# Editing a nanobody against an archaeal methyltransferase domain

The starting design was a 113-residue nanobody, modelled against helices and neighbouring strands of a methyltransferase small domain-containing protein from a Thermoprotei archaeon.

Target sequence: MLFTMELHCNELLKSLRNAIIRRIDNLVILLDTSKVYNPEEDTYLFLDHVEVEEESRVLDMGTGCGIIGLKLARTCREVVGADINPYAVFYANLNALVNGIRNFHAVWSNLFSNIEGCFDYIVFNPPYLEGLATDILEESWYGGWRLVASFLREAQRRVRRGIFILVTEDMLPKLELNAFRIEVLAEKSMWFFEKTLLLKLEKKT

Starting nanobody: DVQLQASGGGSVQAGGSLRLSCVASQNDLFNYSMGWYRQVPGSQRERVALIFMGYTSYAGSVEGRFTISRDNAKNSIYLQMNNLKPEDSAVYYCRASRFGSYWGQGTQVTVSS

Predicted complex (target, then binder):
Amino acid sequence: MLFTMELHCNELLKSLRNAIIRRIDNLVILLDTSKVYNPEEDTYLFLDHVEVEEESRVLDMGTGCGIIGLKLARTCREVVGADINPYAVFYANLNALVNGIRNFHAVWSNLFSNIEGCFDYIVFNPPYLEGLATDILEESWYGGWRLVASFLREAQRRVRRGIFILVTEDMLPKLELNAFRIEVLAEKSMWFFEKTLLLKLEKKT
Amino acid sequence: DVQLQASGGGSVQAGGSLRLSCVASQNDLFNYSMGWYRQVPGSQRERVALIFMGYTSYAGSVEGRFTISRDNAKNSIYLQMNNLKPEDSAVYYCRASRFGSYWGQGTQVTVSS
Repeated sequence: MLFTMELHCNELLKSLRNAIIRRIDNLVILLDTSKVYNPEEDTYLFLDHVEVEEESRVLDMGTGCGIIGLKLARTCREVVGADINPYAVFYANLNALVNGIRNFHAVWSNLFSNIEGCFDYIVFNPPYLEGLATDILEESWYGGWRLVASFLREAQRRVRRGIFILVTEDMLPKLELNAFRIEVLAEKSMWFFEKTLLLKLEKKT
Repeated sequence: DVQLQASGGGSVQAGGSLRLSCVASQNDLFNYSMGWYRQVPGSQRERVALIFMGYTSYAGSVEGRFTISRDNAKNSIYLQMNNLKPEDSAVYYCRASRFGSYWGQGTQVTVSS
């Protein structure tokens, strides 16, 4: 069963009245932090370490306010943003417009449900890792690794070159990674002993 | 259930070396995260080293001195401990984890000043 969420115009106008403005990597980013994830340290791992070739077509899964995808769009051919949160889709597209970025667009999608075709790279900052309370998929982030595992099953079929993804060390043995060469681009210590890892998963052969 | 047998502990002088071994009962642990932990009486276990496929991670206090390795043919992992210090004295445990955790029996390491 396809489940979609659409926003009424009055809800969008109310959200805009509560929006804040941030400047990140010379991009102007508007978001309502009660509705859309406010970029934090996990986001900056991607901004600081992810690079793609100029001819690349990129999927920014879980695009949020769009900041990762928008930065990449400045250097690559095209970025498609995807998010199950309709406020995220609205703000990501608004932020593309505000910054004059014409090769980015965001669509509503539950993972790949509304995403067609293949990508040179897929980027995914899963919503679980920083504990934001703005998404309608709260039960999925409690499982963490199950969301990532589900994503990887389809992403493997849709990606040509590589996947950039943030995971925890505990997730590693739970994920089907045999098809990939694994490179750790960055690490960040979490609570207790757990580390978050920004991985580049490159297809073998 | 995975059963783990740790060995190789003992007493050494500061600056010495030891090599710990851990043999697993299952033959196909390629997809498990394997690691070494240590515990001093009255303290929580601390992670010392972890290995998953080609990925390794070390506690800051042992980095550069300890090396974790894996021999899939022998269904074993190892911890090479060099330049040992008195604060490395502890009971060392091996662990295998995927959806759950399995622990070996401890092996005592004692480092004299």

Residues are numbered sequentially along each chain, without an antibody numbering scheme. All structures were computed, and the effect of each edit was inferred from those predictions rather than measured.

The binder's CDR2 lay across the site. Its Phe52 rested on target Leu172 and Pro173, Tyr55 reached from target Glu169 to the strands, and Ser57 hydrogen-bonded to target Glu169 and Lys195. Ser33 of CDR1 and Arg98 of CDR3 also met target Pro173, while Phe99 lay against target Trp145 and Lys174. Framework Arg47 formed a salt bridge with target Glu169.

Every mutant was made from the best design so far, called the reference. Edited residues always belong to the binder.

## 1. Phe52Lys and Ser57Ala

Phe52 had covered target Leu172 and Pro173, and Ser57 had hydrogen-bonded to target Glu169 and Lys195. For this mutant, we would expect binding to be far weaker than the reference's.

No reliable pose emerged. Lysine brought a charge to a nonpolar patch, and alanine lacked the hydroxyl for hydrogen bonding. Either could have contributed.

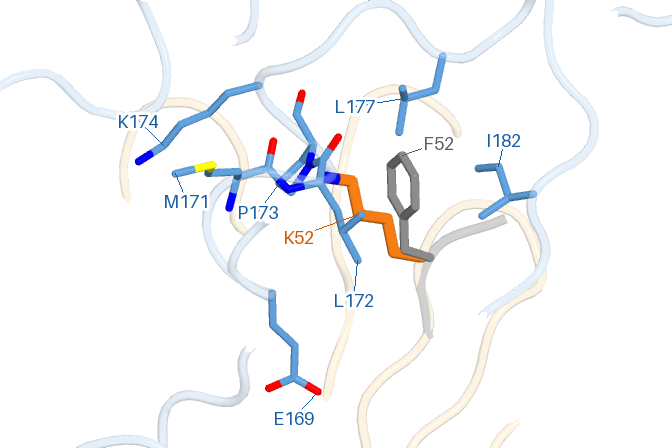
Phe52Lys overlaid on the reference pose near target Leu172, Pro173 and Leu177, with the old side chain gray, the new one orange and target residues blue. Here and below, any dashes link polar atoms that lie close in one sampled model; the discussion ignores those that don't recur across predictions.

## 2. Phe99Gly

The Phe99 ring had rested against target Trp145 and Lys174. There was reason to expect that this edit made binding much weaker.

The mutant could not be placed with confidence. Glycine left nothing to meet the tryptophan ring or the lysine's hydrocarbon stem, and may also have loosened CDR3.

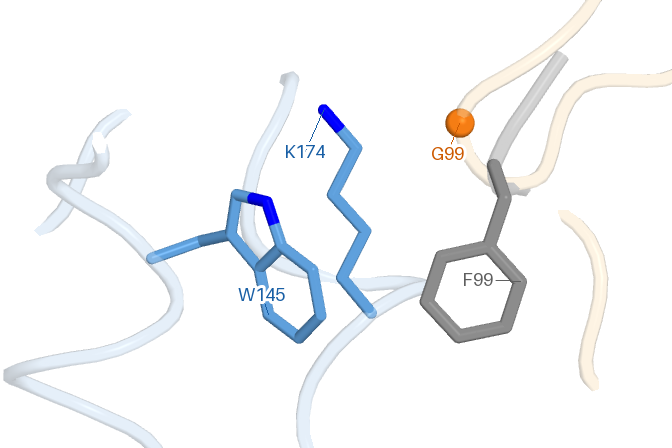
Phe99Gly overlaid on the reference pose beside target Trp145 and Lys174.

## 3. Tyr55Ile and Phe99Gln

Tyr55 had hydrogen-bonded to target Glu169 and lain against that residue, Leu172, Val184 and Leu197. Phe99 had contacted target Trp145 and Lys174. In the prediction, this form performed far worse than the reference.

Its placement was uncertain. Isoleucine was hydrophobic but lacked tyrosine's reach and hydroxyl, while glutamine put a polar amide in place of a ring. The two effects could not be separated.

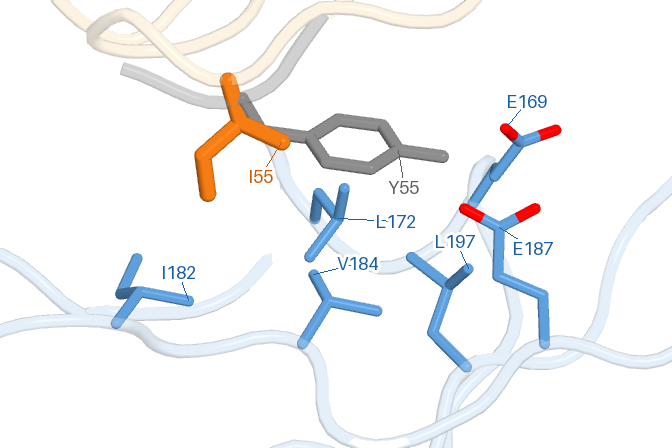
Tyr55Ile overlaid on the reference pose among target Glu169, Leu172, Val184 and Leu197.

## 4. Gly100Glu

Gly100, in CDR3, had made no lasting contact with the target. For this mutant, we would expect binding to be stronger than the reference's, and it became the new reference.

Glu100 made no lasting contact either, although binder Arg47 now lay against target Phe193. Replacing glycine may have steadied the loop, but no direct contact explained the gain.

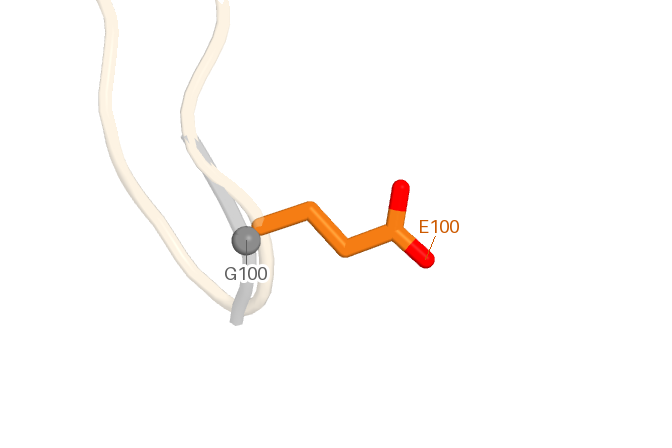
Gly100Glu, with no target residue near enough to be drawn.

## 5. Arg98Glu and Phe99Tyr

Arg98 had leaned on target Pro173 and hydrogen-bonded to its backbone, while Phe99 had met target Trp145 and Lys174. There was reason to expect that these edits made binding far weaker.

The prediction gave no dependable pose. Glutamate could not donate arginine's hydrogen bond and reversed the charge, while tyrosine added a hydroxyl that may have fitted poorly. Neither was tested alone.

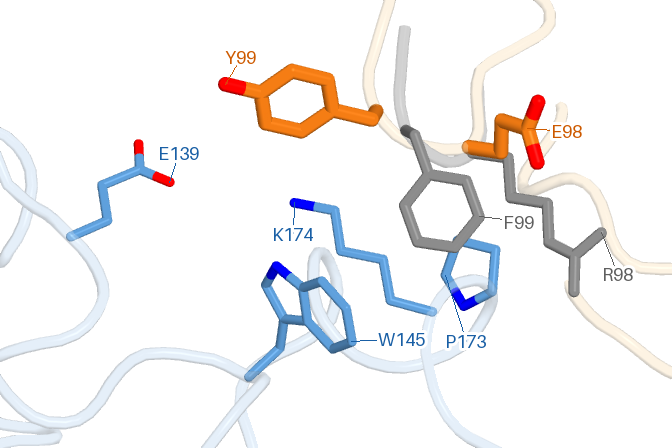
Arg98Glu and Phe99Tyr overlaid on the reference pose near target Trp145, Pro173 and Lys174.

## 6. Ser33Ile, Tyr55Phe and Tyr58Arg

Ser33 had sat against target Pro173, Tyr55 had joined target Glu169 to the nearby hydrophobic residues, and Tyr58 had only grazed target Lys195. This form was predicted to perform much worse than the reference.

No convincing arrangement was found. Possible causes included crowding by isoleucine, loss of the Tyr55 hydroxyl, and a new positive charge near the target's lysine.

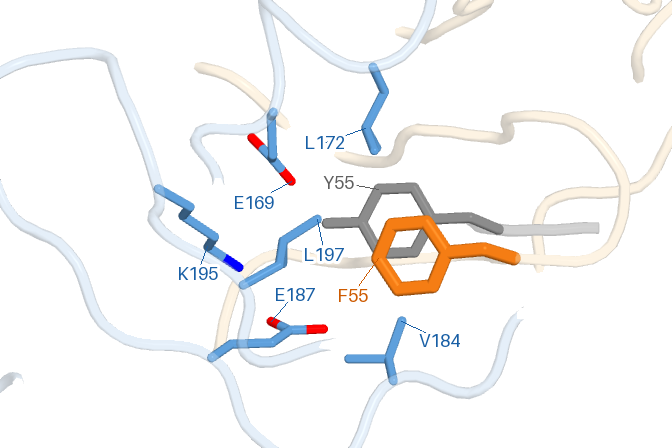
Tyr55Phe among target Glu169, Leu172, Val184 and Leu197.

## 7. Leu29Ile, Asn31Asp and Ser97Asp

Leu29 had no persistent target contact, while Asn31 and Ser97 had brushed target Pro173. We would expect this mutant's binding to be on par with the reference's, so the edits were not kept.

Ile29 remained uninvolved, and both aspartates still only brushed the proline. These peripheral positions probably stayed exposed enough to accept the changes.

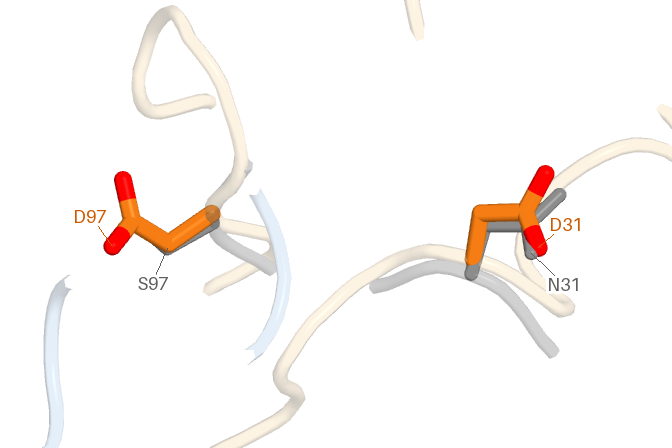
Ser97Asp and Asn31Asp, with no target residue within drawing range.

## 8. Phe30Asp, Met53Leu and Glu100Gly

Phe30 had lightly touched target Asn178, and Met53 had skimmed target Asn178 and Ile182. Glu100 had no regular partner on the target. There was reason to expect that these edits left binding about the same, and the reference stood.

Leu53 kept a faint contact with target Ile182, while Asp30 and Gly100 had no stable contacts. Restoring glycine carried no evident cost in this combination, so either the benefit of Glu100 depended on context or the other edits offset its loss.

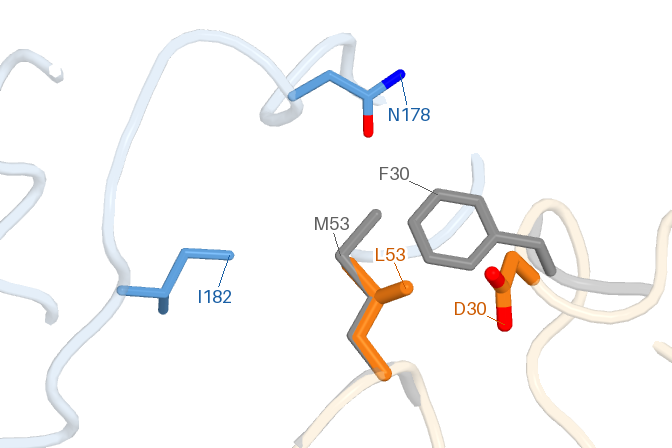
Met53Leu and Phe30Asp near target Asn178 and Ile182.

## 9. Phe30Glu, Ser57Arg and Ser97Asp

Phe30 and Ser97 had made glancing contacts with target Asn178 and Pro173, respectively. Ser57 had hydrogen-bonded to target Glu169 and Lys195. In the model, this form performed better than the reference and replaced it, carrying all three edits forward.

Arg57 formed a salt bridge with target Glu187, though it also approached the like charge of target Lys195. Glu30 had no sustained contact, and Asp97 still grazed the proline. Binder Arg47 lost its packing and a backbone hydrogen bond with target Phe193. The salt bridge was a plausible source of the gain, but this mutant did not isolate it.

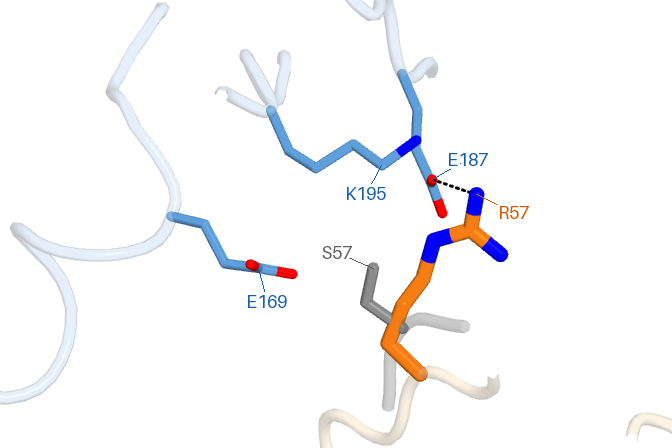
Ser57Arg near target Glu169, Glu187 and Lys195.

## 10. Ser33Asp, Phe52Tyr and Tyr55Phe

Ser33 had contacted target Pro173, and Phe52 now covered target Leu172, Pro173 and Leu177. Tyr55 had retained its packing and its hydrogen bond to target Glu169. For this mutant, we would expect binding to be much weaker than the reference's.

The pose was unresolved. The edits added a charge and a hydroxyl beside nonpolar residues while removing a hydroxyl that had a partner. Any of these mismatches could have mattered.

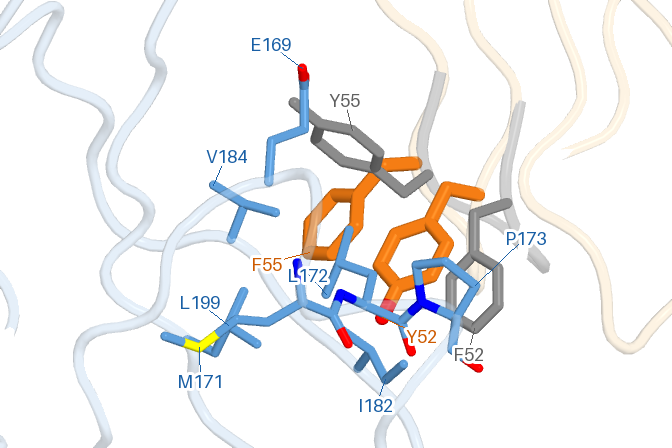
Tyr55Phe and Phe52Tyr overlaid on the reference pose near target Glu169, Leu172, Pro173 and Val184.

## 11. Arg57Ser and Arg98Lys

Arg57 had paired with target Glu187, close to Lys195, and Arg98 had lain on target Pro173 and bonded to its backbone. There was reason to expect that these edits made binding neither stronger nor weaker, and they were set aside.

Ser57 regained a hydrogen bond to target Glu169, while Lys98 kept the proline packing without the backbone bond. Neither arginine therefore seemed essential. At position 57, recovering a hydrogen bond and relieving repulsion may have balanced the lost salt bridge.

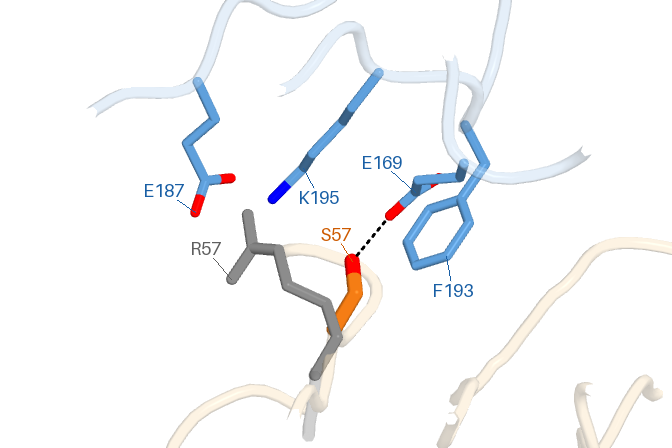
Arg57Ser near target Glu169, Glu187 and Lys195.

## 12. Phe52Val and Phe99Tyr

Phe52 had spanned target Leu172, Pro173 and Leu177, and Phe99 had rested on target Trp145 and Lys174. By prediction, this form performed far worse than the reference.

Val52 still met the target's Leu172 and Pro173 but no longer packed against Leu177, while Tyr99 kept the same partners as phenylalanine. Reduced hydrophobic coverage was a likely cause. However, Phe99Tyr had also appeared in mutant 5, so its hydroxyl remained suspect.

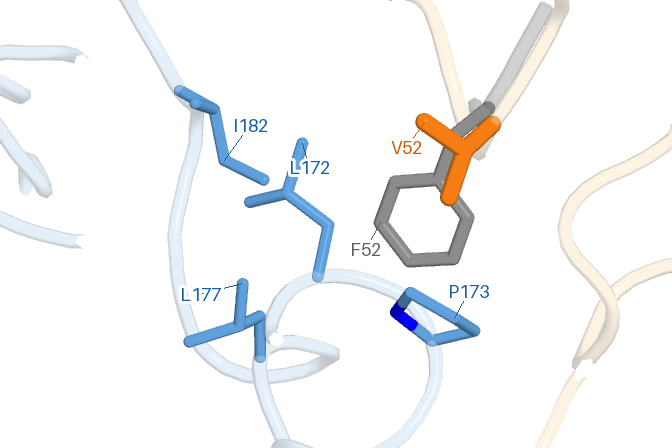
Phe52Val beside target Leu172, Pro173, Leu177 and Ile182.

## 13. Tyr32His and Gly54Ser

Tyr32 had made slight contact with target Pro173, and Gly54 had no consistent contact. We would expect this mutant to bind more strongly than the reference, and both edits were carried forward.

His32 still only skimmed the proline, while Ser54 lightly touched target Ile182. Serine may have steadied CDR2, but such small contact changes did not clearly explain the gain or assign it to either edit.

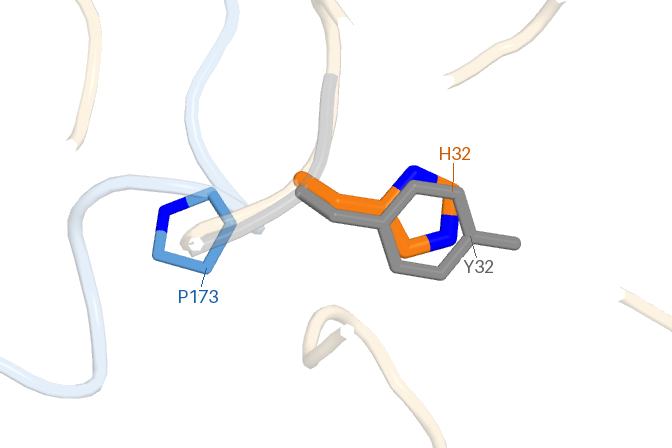
Tyr32His beside target Pro173.

## 14. Ser33Thr, Phe52Gly and Arg57Gly

Ser33 had met target Pro173, and Phe52 by now covered target Leu172, Pro173, Leu177 and Ile182. Arg57 had paired with target Glu187 and lain along Lys195. There was reason to expect that these edits weakened binding greatly.

No trustworthy pose remained. The glycines removed substantial side chains and probably made CDR2 more flexible. Any effect of the modest change to threonine was hidden.

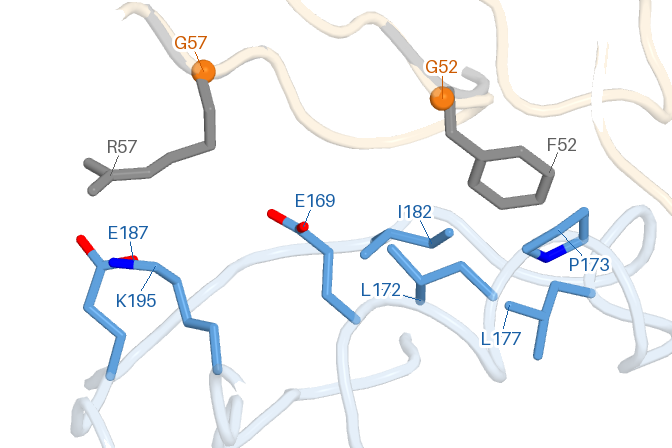
Phe52Gly and Arg57Gly overlaid on the reference pose near target Leu172, Pro173, Glu187 and Lys195.

## 15. Tyr55Ala

Tyr55 had hydrogen-bonded to target Glu169 while resting against it and against Leu172, Val184 and Leu197. This form was predicted to perform far worse than the reference.

It could not be positioned reliably. This single edit showed the importance of Tyr55 in the model, although alanine removed the ring and hydroxyl together and could not distinguish their contributions.

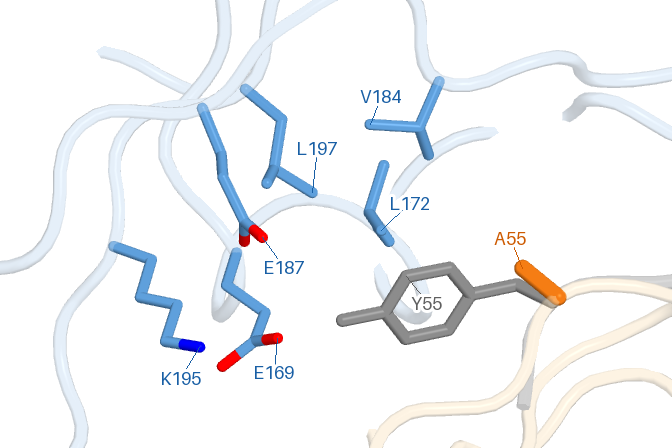
Tyr55Ala among target Glu169, Leu172, Val184 and Leu197.

## What the predictions favor against this target

The best design was mutant 13, which had a confidently modelled interface and was predicted to bind far better than the start. It carried Phe30Glu, Tyr32His, Gly54Ser, Ser57Arg, Ser97Asp and Gly100Glu.

Final nanobody: DVQLQASGGGSVQAGGSLRLSCVASQNDLENHSMGWYRQVPGSQRERVALIFMSYTRYAGSVEGRFTISRDNAKNSIYLQMNNLKPEDSAVYYCRADRFESYWGQGTQVTVSS

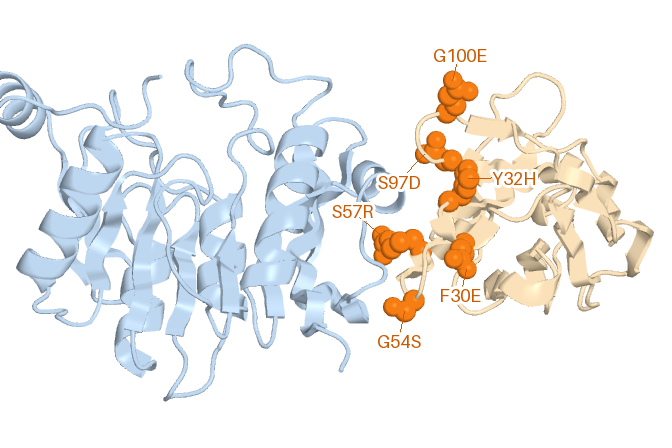
The final complex, with the target pale blue, the binder pale orange and side chains that differ from the start shown as orange spheres.

The predictions favored keeping the binder's aromatic core: tyrosine at 55 to bond to target Glu169 and cover Leu172, Val184 and Leu197; phenylalanine at 99 against target Trp145 and Lys174; and phenylalanine at 52 over target Leu172, Pro173, Leu177 and Ile182. Single edits supported the first two, whereas position 52 was only changed in combination.

Around this core, the final model placed binder Arg47 and Leu50 against target Glu169, and binder Met53 against target Leu177 and Ile182. The predictions accepted arginine or serine at 57, each finding a target glutamate, and a long, positive side chain at 98 over target Pro173. The small Ser33 was the safest choice beside that proline, though it was never edited alone.

The gains came from edits around the core, where polar and acidic residues were often tolerated. The predictions argued against shrinking the core rings, moving their hydroxyls, or placing charge on the target's nonpolar patch.